# A nanobody against an anticodon-binding domain: reading the interface

The most distinctive residue at this site is a loop tryptophan, with an arginine just before it and two lysines just after. It belongs to an anticodon-binding domain-containing protein from Rhodobacterales, possibly represented here by a single domain. All structures and outcomes below are computed, and none is measured.

Target: MAQMTAALVREQGVTFAVVIVKNHVVQSQQQSTATIRAVSASLGCPLVVLMGETNKQLRGNRSDVVRFVANLNPARLPWKKWTV

Starting nanobody: QVQLQESGGGLVQAGGSLRLSCAASGGIDDDYIMAWFRQAPGKAREFAAGIVLEFGFTDYEDSVKGRFTISRDNAKNTMYLQMNSLKPEDTAVYYCAAVDLTRTGGILSSDGYDYWGKGTQVTVSS

Predicted complex (target, then binder):
Amino acid sequence: MAQMTAALVREQGVTFAVVIVKNHVVQSQQQSTATIRAVSASLGCPLVVLMGETNKQLRGNRSDVVRFVANLNPARLPWKKWTV
Amino acid sequence: QVQLQESGGGLVQAGGSLRLSCAASGGIDDDYIMAWFRQAPGKAREFAAGIVLEFGFTDYEDSVKGRFTISRDNAKNTMYLQMNSLKPEDTAVYYCAAVDLTRTGGILSSDGYDYWGKGTQVTVSS
């Protein structure tokens, strides 16, 4: 069973997922795009923001959601470990 | 099974400092969220500070920001709350709490925590 640490968030009618990934994933456009697609399918959530595990760099498939997440304290996200 | 034990409470003058410790046993690892809650006499137990252990994300209740610092030692069995610039309003019983990431709904609500210490009294005199 694969596991991921993610937070499903609903804000002002928009539902999105924030997912923790290794730093190198967010540093590569190709790896980010593939990971966003896989995570979206696994969680059933079309809007995804990836967050680098230690560098906290963000990549996502909708820029306004990425900016929203960039302004949050990540501790307040509802982190949960998911088995997929 | 997880057991939590607080220490470091006591009587201190306003403006002083205390460091609380929460010793964990029974299998706490990086897959936990840990927090400090406090309960003043006649009031509800309220979030003070919390940490998502795997990533080191921290948050604080507004009235303690800049004065309290939550941290964890390198041995991974003890969480600390450094409390500086203490005020009489900080007088409370302080509780350590923990929950596994597979069970959590977030850091802030006391209802989301499975494991609790017995509490340690902090009294700040003017």
């Amino acid at each position: 069973m694969a596991q991921m640490t993610a937070a499903l968030v609903r804000e002002q009618g928009v539902t999105f997922a924030v997912v923790i990934v290794k730093n190198h994933v967010v540093q590569s456009q190709q790896q980010s795009t593939a990971t966003i697609r896989a995570v979206s399918a696994s969680l059933g959530c079309p809007l995804v923001v990836l967050m680098g595990e230690t560098n906290k760099q963000l990549r996502g498939n909708r820029s306004d959601v990425v900016r929203f997440v960039a302004n949050l304290n990540p501790a307040r996200l509802p982190w949960k470990k998911w088995t997929v | 099974q997880v057991q939590l034990q607080e220490s470091g409470g006591g009587l201190v003058q306003a403006g002083g400092s205390l460091r609380l410790s929460c010793a964990a046993s029974g299998g706490i690892d990086d897959d936990y969220i840990m927090a400090w809650f406090r309960q003043a006499p006649g009031k509800a137990r309220e979030f003070a500070a919390g940490i998502v252990l795997e990533f080191g994300f921290t948050d604080y209740e507004d009235s303690v920001k800049g004065r309290f610092t939550i941290s964890r030692d390198n041995a991974k069995n003890t969480m600390y709350l450094q409390m500086n610039s203490l005020k009489p309003e900080d007088t409370a019983v302080y509780y350590c709490a923990a929950v596994d990431l597979t069970r959590t709904g977030g850091i802030l609500s006391s209802d989301g925590y499975d494991y609790w210490g017995k509490g340690t009294q902090v009294t700040v005199s003017s």

Numbering is sequential along each chain, with no antibody scheme. The nanobody's CDR2 lays Phe57 against the target's Ile20, Met51, Lys56, Pro74, Ala75 and Trp79, while its Asp31 and Glu54 form salt bridges with target Lys81. Every swap is on the nanobody, and each mutant is built on the best design so far, called the reference.

## CDR3 and the Phe55 patch

D111G removes a CDR3 aspartate that has no steady target contact. With the starting design as the baseline, it lowers predicted affinity. The mutant has no reliable pose, and the contacts don't explain why.

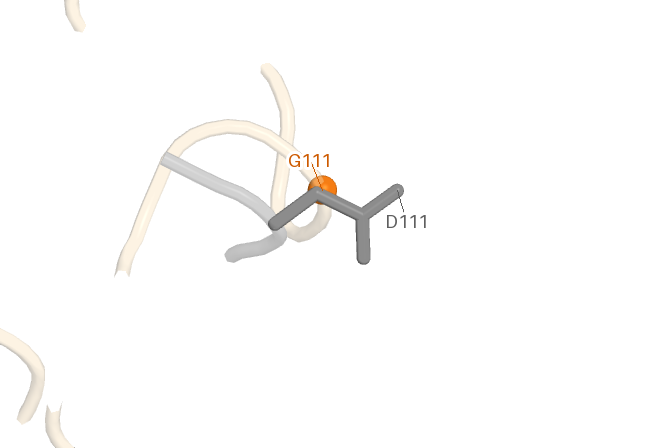
Close-up of D111G, with no target residue near enough to draw; in these views the old side chain is gray, the new one orange and target residues blue. These views use one predicted model apiece and draw its polar contacts as dashes; only those that persist from model to model count as bonds in the text.

The next mutant combines F55Y, L101P and L108F. Phe55 rests on target Thr5, Ile20 and Glu53. In CDR3, Leu101 lies against target Trp79 and makes a backbone-to-backbone hydrogen bond with Lys81, while Leu108 leans on target Arg76. This variant is thought to leave the nanobody much less able to bind. No convincing pose emerges. Proline lacks a backbone NH and restricts the chain, so it could disrupt the pairing with Lys81, though either new aromatic may share the blame.

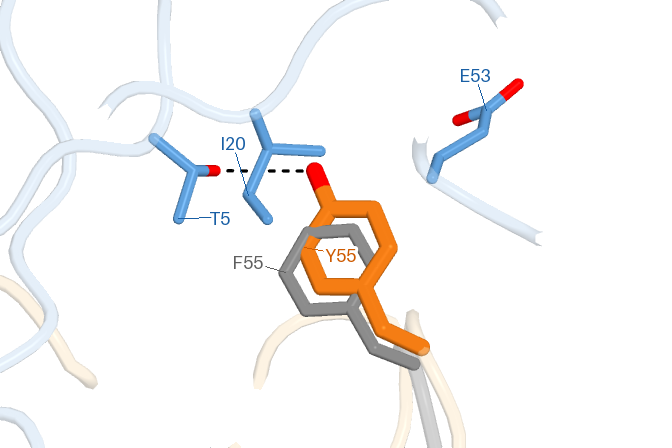
F55Y beside target Thr5, Ile20 and Glu53.

I33T, G106L and L108R come together. Ile33 in CDR1 has no steady contact, Gly106 grazes target Pro78, and Leu108 sits on Arg76. Against the reference, this trio likely wins on binding, and it is carried forward.

Thr33 still has no steady contact, Leu106 brushes target Arg76 and Pro78, and Arg108 puts a positive charge near Arg76, normally a liability. Elsewhere, the nanobody's Val52 now meets Ala75 and Trp79, and its Glu54 hydrogen-bonds to Thr5. Better seating of CDR2 may be the benefit, but no single swap can be credited.

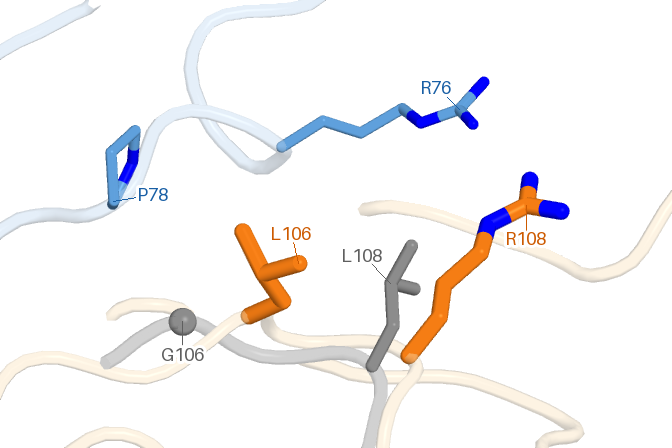
L108R and G106L with target Arg76 and Pro78.

F55D, D100S and L106F alter the ring on the target's Thr5/Ile20/Glu53 patch, a CDR3 aspartate without steady contacts, and the leucine skimming Arg76 and Pro78. Predicted affinity is far lower than the reference's, and the complex is too uncertain to read. Asp55 is a plausible culprit, since it would trade a hydrophobic ring for a negative charge near target Glu53.

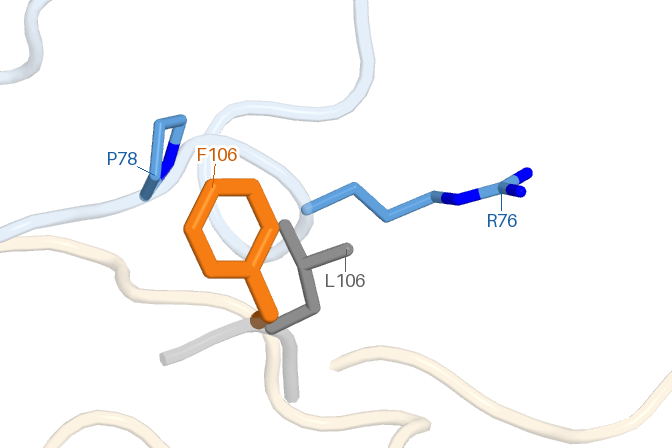
L106F near target Arg76 and Pro78, with the mutant laid onto the earlier pose.

## The charged residues around Arg76 and Lys81

Next are E54M, T104D and R108D. Glu54 bonds to target Thr5 and Lys81, Thr104 in CDR3 rests on Pro78, and Arg108 sits near Arg76. Relative to the reference, they sharply lower predicted affinity.

Asp108 does form a salt bridge with target Arg76, but Met54 only grazes Thr5 and Asp104 only grazes Lys80. The lost Lys81 salt bridge and Pro78 packing may outweigh the new pair. An attractive charge pair does not guarantee a better design.

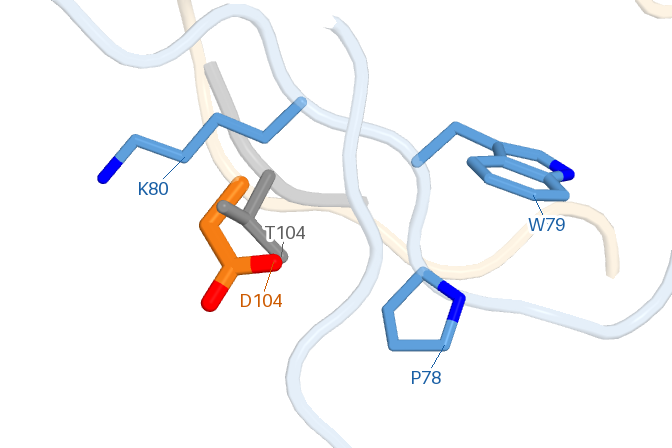
T104D with target Pro78, Trp79 and Lys80.

D59F, I107W and R108M all face the target's short helix. Asp59 in CDR2 hydrogen-bonds to Asn73 and forms a salt bridge with Arg76, Ile107 in CDR3 covers Ala75 and Arg76, and Arg108 lies close by. The variant is expected to be far less able to bind, and it has no dependable pose. Phenylalanine cannot replace the aspartate's polar bonds, and tryptophan may be too large for the isoleucine's spot.

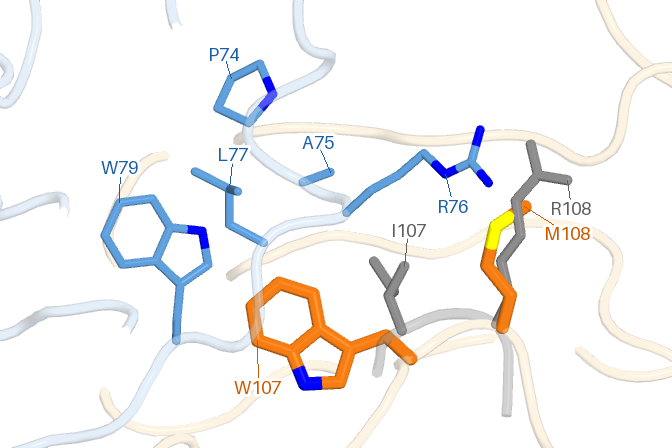
I107W and R108M by target Pro74, Ala75, Arg76, Leu77 and Trp79, with the mutant laid onto the earlier pose.

T102A and R108I replace a CDR3 threonine in light contact with target Lys80 and the arginine neighboring Arg76. Against the reference, the pair likely loses heavily on binding. The pose is unresolved, and the old contacts offer little explanation. Removing a like-charge pair is evidently no automatic gain.

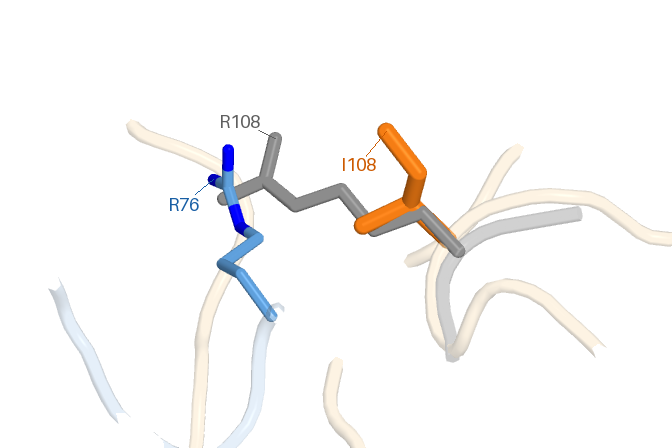
R108I next to target Arg76.

E54D, D59M and L101Q touch both ends of the site: Glu54 bonds to target Thr5 and Lys81, Asp59 to Asn73 and Arg76, and Leu101 meets Trp79 and the Lys81 backbone. Computed affinity comes out lower than the reference's.

The nanobody shifts. Asp54 keeps the Lys81 salt bridge but loses Thr5, and Met59 settles on Pro74, Ala75 and Trp79. Gln101 keeps the backbone bond while moving onto Lys80 and Lys81. The nanobody's Phe55 leaves Thr5 and picks up Val21 and Lys22, and its Val52 loses Ala75 and Trp79. The new packing apparently cannot make up for what is lost, including the polar bonds at position 59.

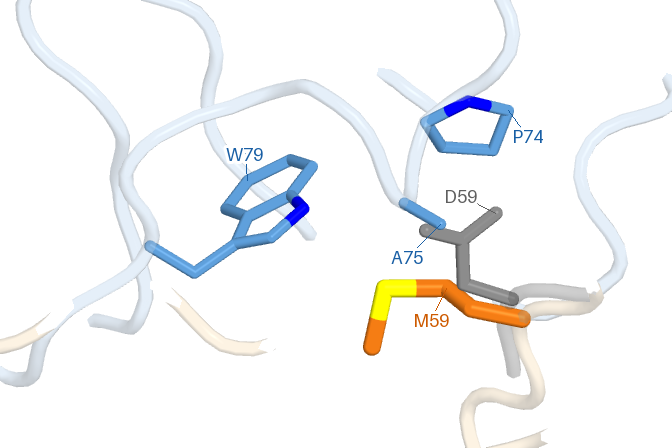
D59M with target Pro74, Ala75 and Trp79, with the old binder laid onto the new pose.

T102V and I107R change the threonine grazing target Lys80 and the isoleucine covering Ala75 and Arg76. Together they greatly lower predicted affinity, leaving no credible pose. Arg107 would put a positive charge right against target Arg76 in place of nonpolar packing, although Val102 cannot be cleared.

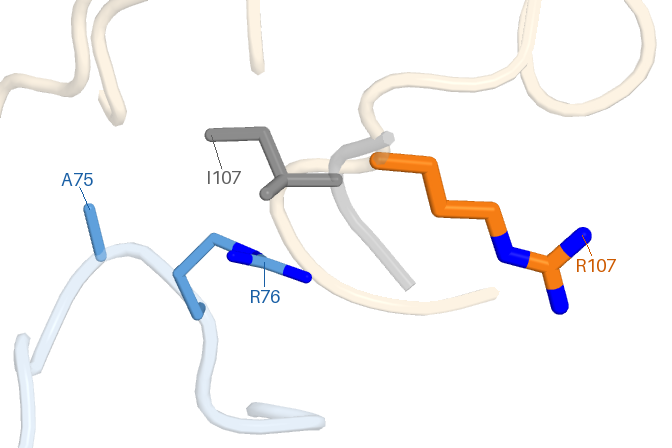
I107R facing target Ala75 and Arg76.

## CDR2 and the side of CDR3

F55I, D59G and G105T replace the ring on target Thr5, Ile20 and Glu53, the aspartate holding Asn73 and Arg76, and a CDR3 glycine skimming Pro78. This variant is thought to leave the nanobody far less able to bind, and its placement is uncertain. Any of the swaps could matter: isoleucine lacks the flat ring, Gly59 has no side chain to bond with, and Thr105 adds bulk.

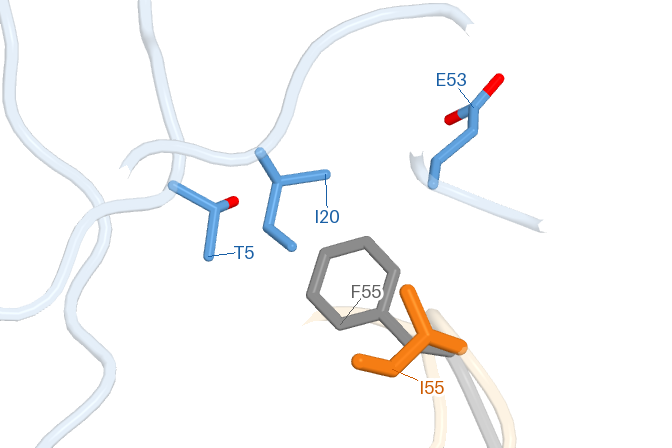
F55I by target Thr5, Ile20 and Glu53, with the mutant laid onto the earlier pose.

S109N changes a CDR3 serine with no steady target contact. Against the reference, it likely ties on binding, and it is not kept. Asn109 makes no steady contact either, and the nanobody's Val52 slips off Ala75. The position seems to tolerate another small polar residue.

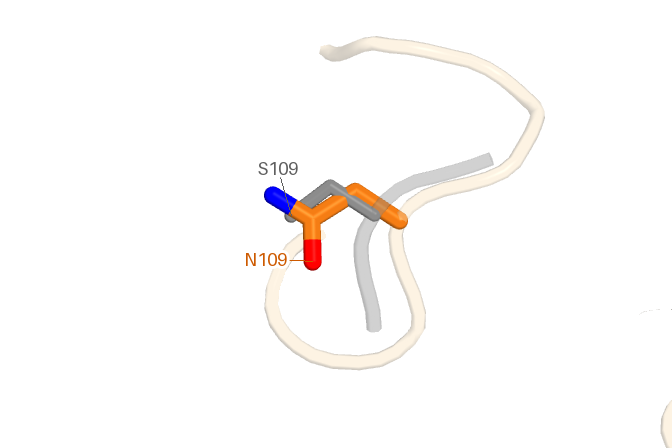
S109N, with no target residue near enough to draw.

D59Y, on its own, replaces the aspartate bonded to target Asn73 and Arg76. Modelled affinity is far below the reference's, with no trustworthy pose. This isolates position 59 and fits the Phe, Met and Gly mutants: none offers a compact carboxylate that could serve both target residues.

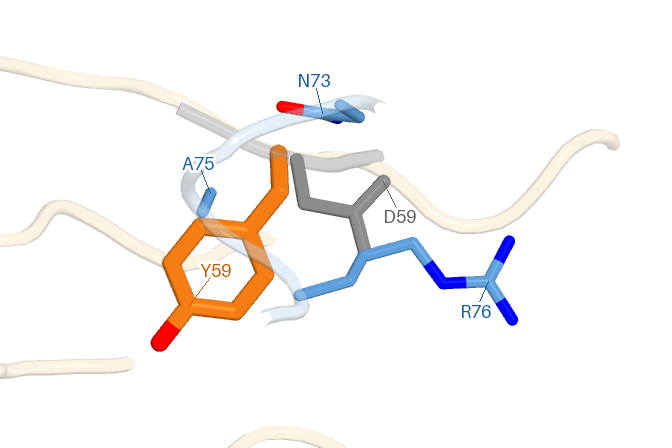
D59Y near target Asn73, Ala75 and Arg76, with the mutant laid onto the earlier pose.

## CDR3 around Pro78 and away from the target

D111G returns, now with G112D. Neither old residue has a steady target contact. With the reference as the baseline, the pair raises predicted affinity and is carried forward.

Neither new residue makes a steady contact, and the nanobody's Val52 loses Ala75, so the contacts don't explain the gain. Moving the aspartate one place along may suit the loop's shape. D111G alone fared worse, but that was on the starting design, so the background differs too.

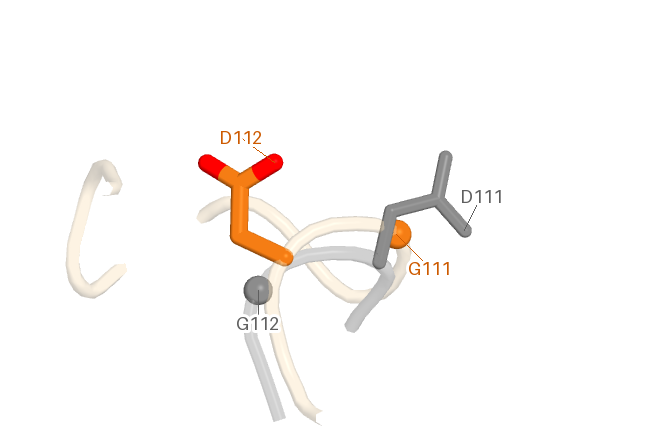
D111G and G112D, with no target residue near enough to draw.

G105L adds a side chain where glycine lightly touches target Leu77, Pro78 and Trp79. The variant is predicted to be much less able to bind. Leu105 manages only the same glancing contact. The nanobody's Asp31 gains packing on Lys81, but its Glu54 loses the salt bridge there. The leucine may disturb the loop without finding a pocket.

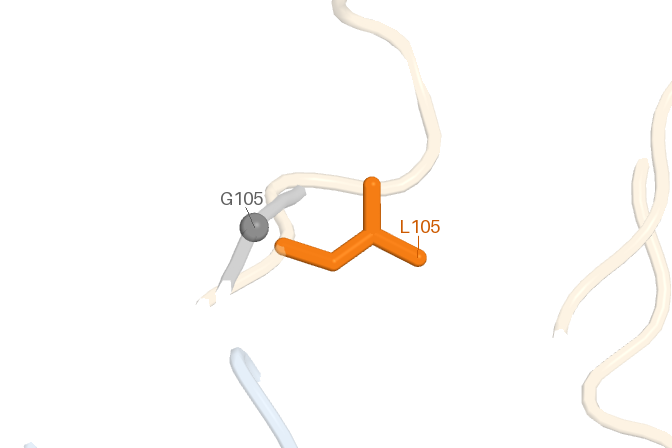
G105L, with no target residue near enough to draw.

G105D puts an acid at the same spot beside target Leu77, Pro78 and Trp79. Against the reference, it likely loses by a wide margin. Asp105 also just skims those residues, while the nanobody's Arg108 now presses on Arg76. Since greasy and charged side chains both fare badly, the loop probably needs glycine's small size or backbone freedom.

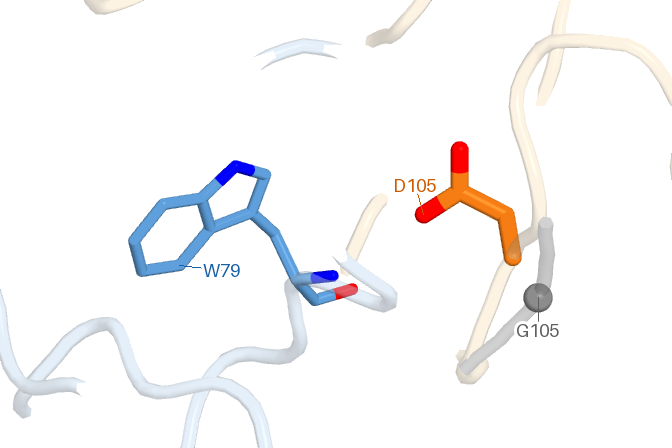
G105D beside target Trp79.

D100S, tried alone this time, replaces the CDR3 aspartate that has no steady contact. Predicted affinity is higher than the reference's, and the swap is kept. Ser100 makes no steady contact either, so the effect is probably indirect, perhaps through the neighboring Leu101. The earlier loss with this swap more likely came from F55D or L106F.

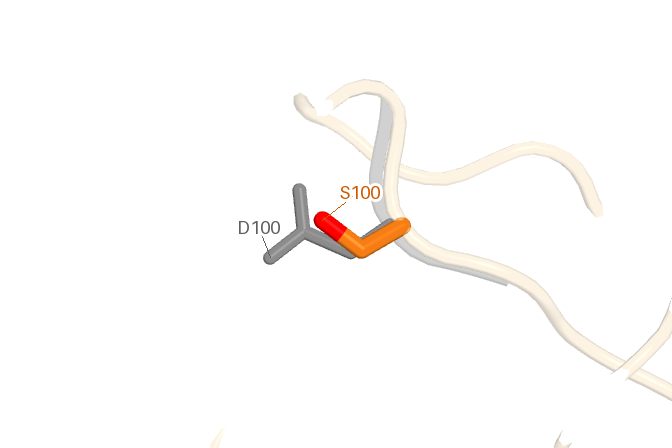
D100S, with no target residue near enough to draw.

G105V and R108P replace the glycine skimming target Leu77, Pro78 and Trp79 and the arginine near Arg76. They steeply lower predicted affinity, and no reliable pose remains. Valine fits the pattern at position 105, though proline could also distort the loop.

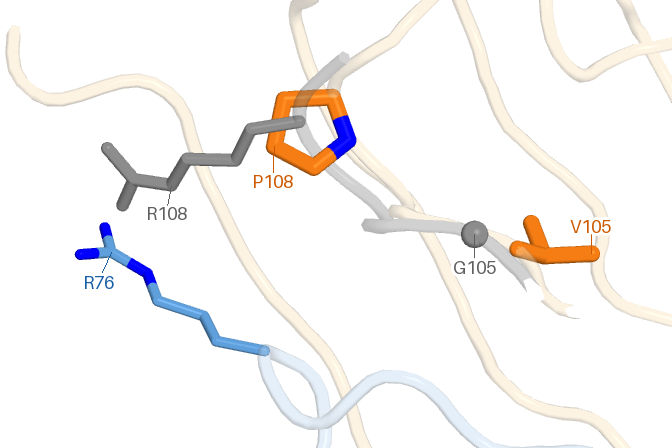
G105V and R108P, with target Arg76.

## What this target wants

The best design carries I33T, D100S, G106L, L108R, D111G and G112D. It is predicted to bind far better than the start, and its modelled interface is confident.

Final nanobody: QVQLQESGGGLVQAGGSLRLSCAASGGIDDDYTMAWFRQAPGKAREFAAGIVLEFGFTDYEDSVKGRFTISRDNAKNTMYLQMNSLKPEDTAVYYCAAVSLTRTGLIRSSGDYDYWGKGTQVTVSS

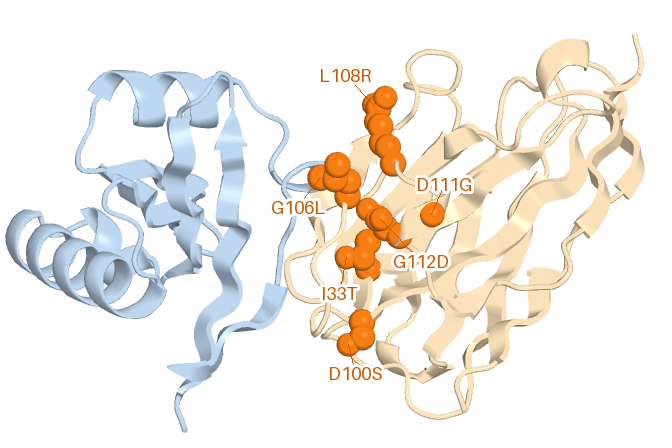
The whole final complex, with the target pale blue, the nanobody pale orange and side chains that differ from the start as orange spheres.

The predictions favor hydrophobic packing in the middle of the site. The nanobody's Phe57 spans the surface from target Ile20 and Met51 to Trp79, Phe55 covers the patch around Ile20, and Val52 and Leu101 meet Trp79. Leu106 rests on Pro78, and Ile107 on Ala75 and Arg76. None of these is tested by a single swap, so their individual weights are uncertain.

At the edges, the predictions favor acids facing the target's basic residues: Asp59 for Arg76 and Asn73, and Asp31 and Glu54 for Lys81. Backbone hydrogen bonds from the nanobody's Thr58 to Asn73 and from Leu101 to Lys81 complete the fit. Within CDR3, the favored design has Gly105, Ser100 and the Gly111/Asp112 pair, which probably act through loop shape.

The clearest things to avoid are replacing Asp59 and adding a side chain at position 105. Proline at 101, an acid at 55 and a bulky or positive residue at 107 are also suspect. Arg108 is a caution against designing by charge alone: it sits beside target Arg76, yet every mutant that replaces it, always alongside other swaps, is predicted to bind far worse.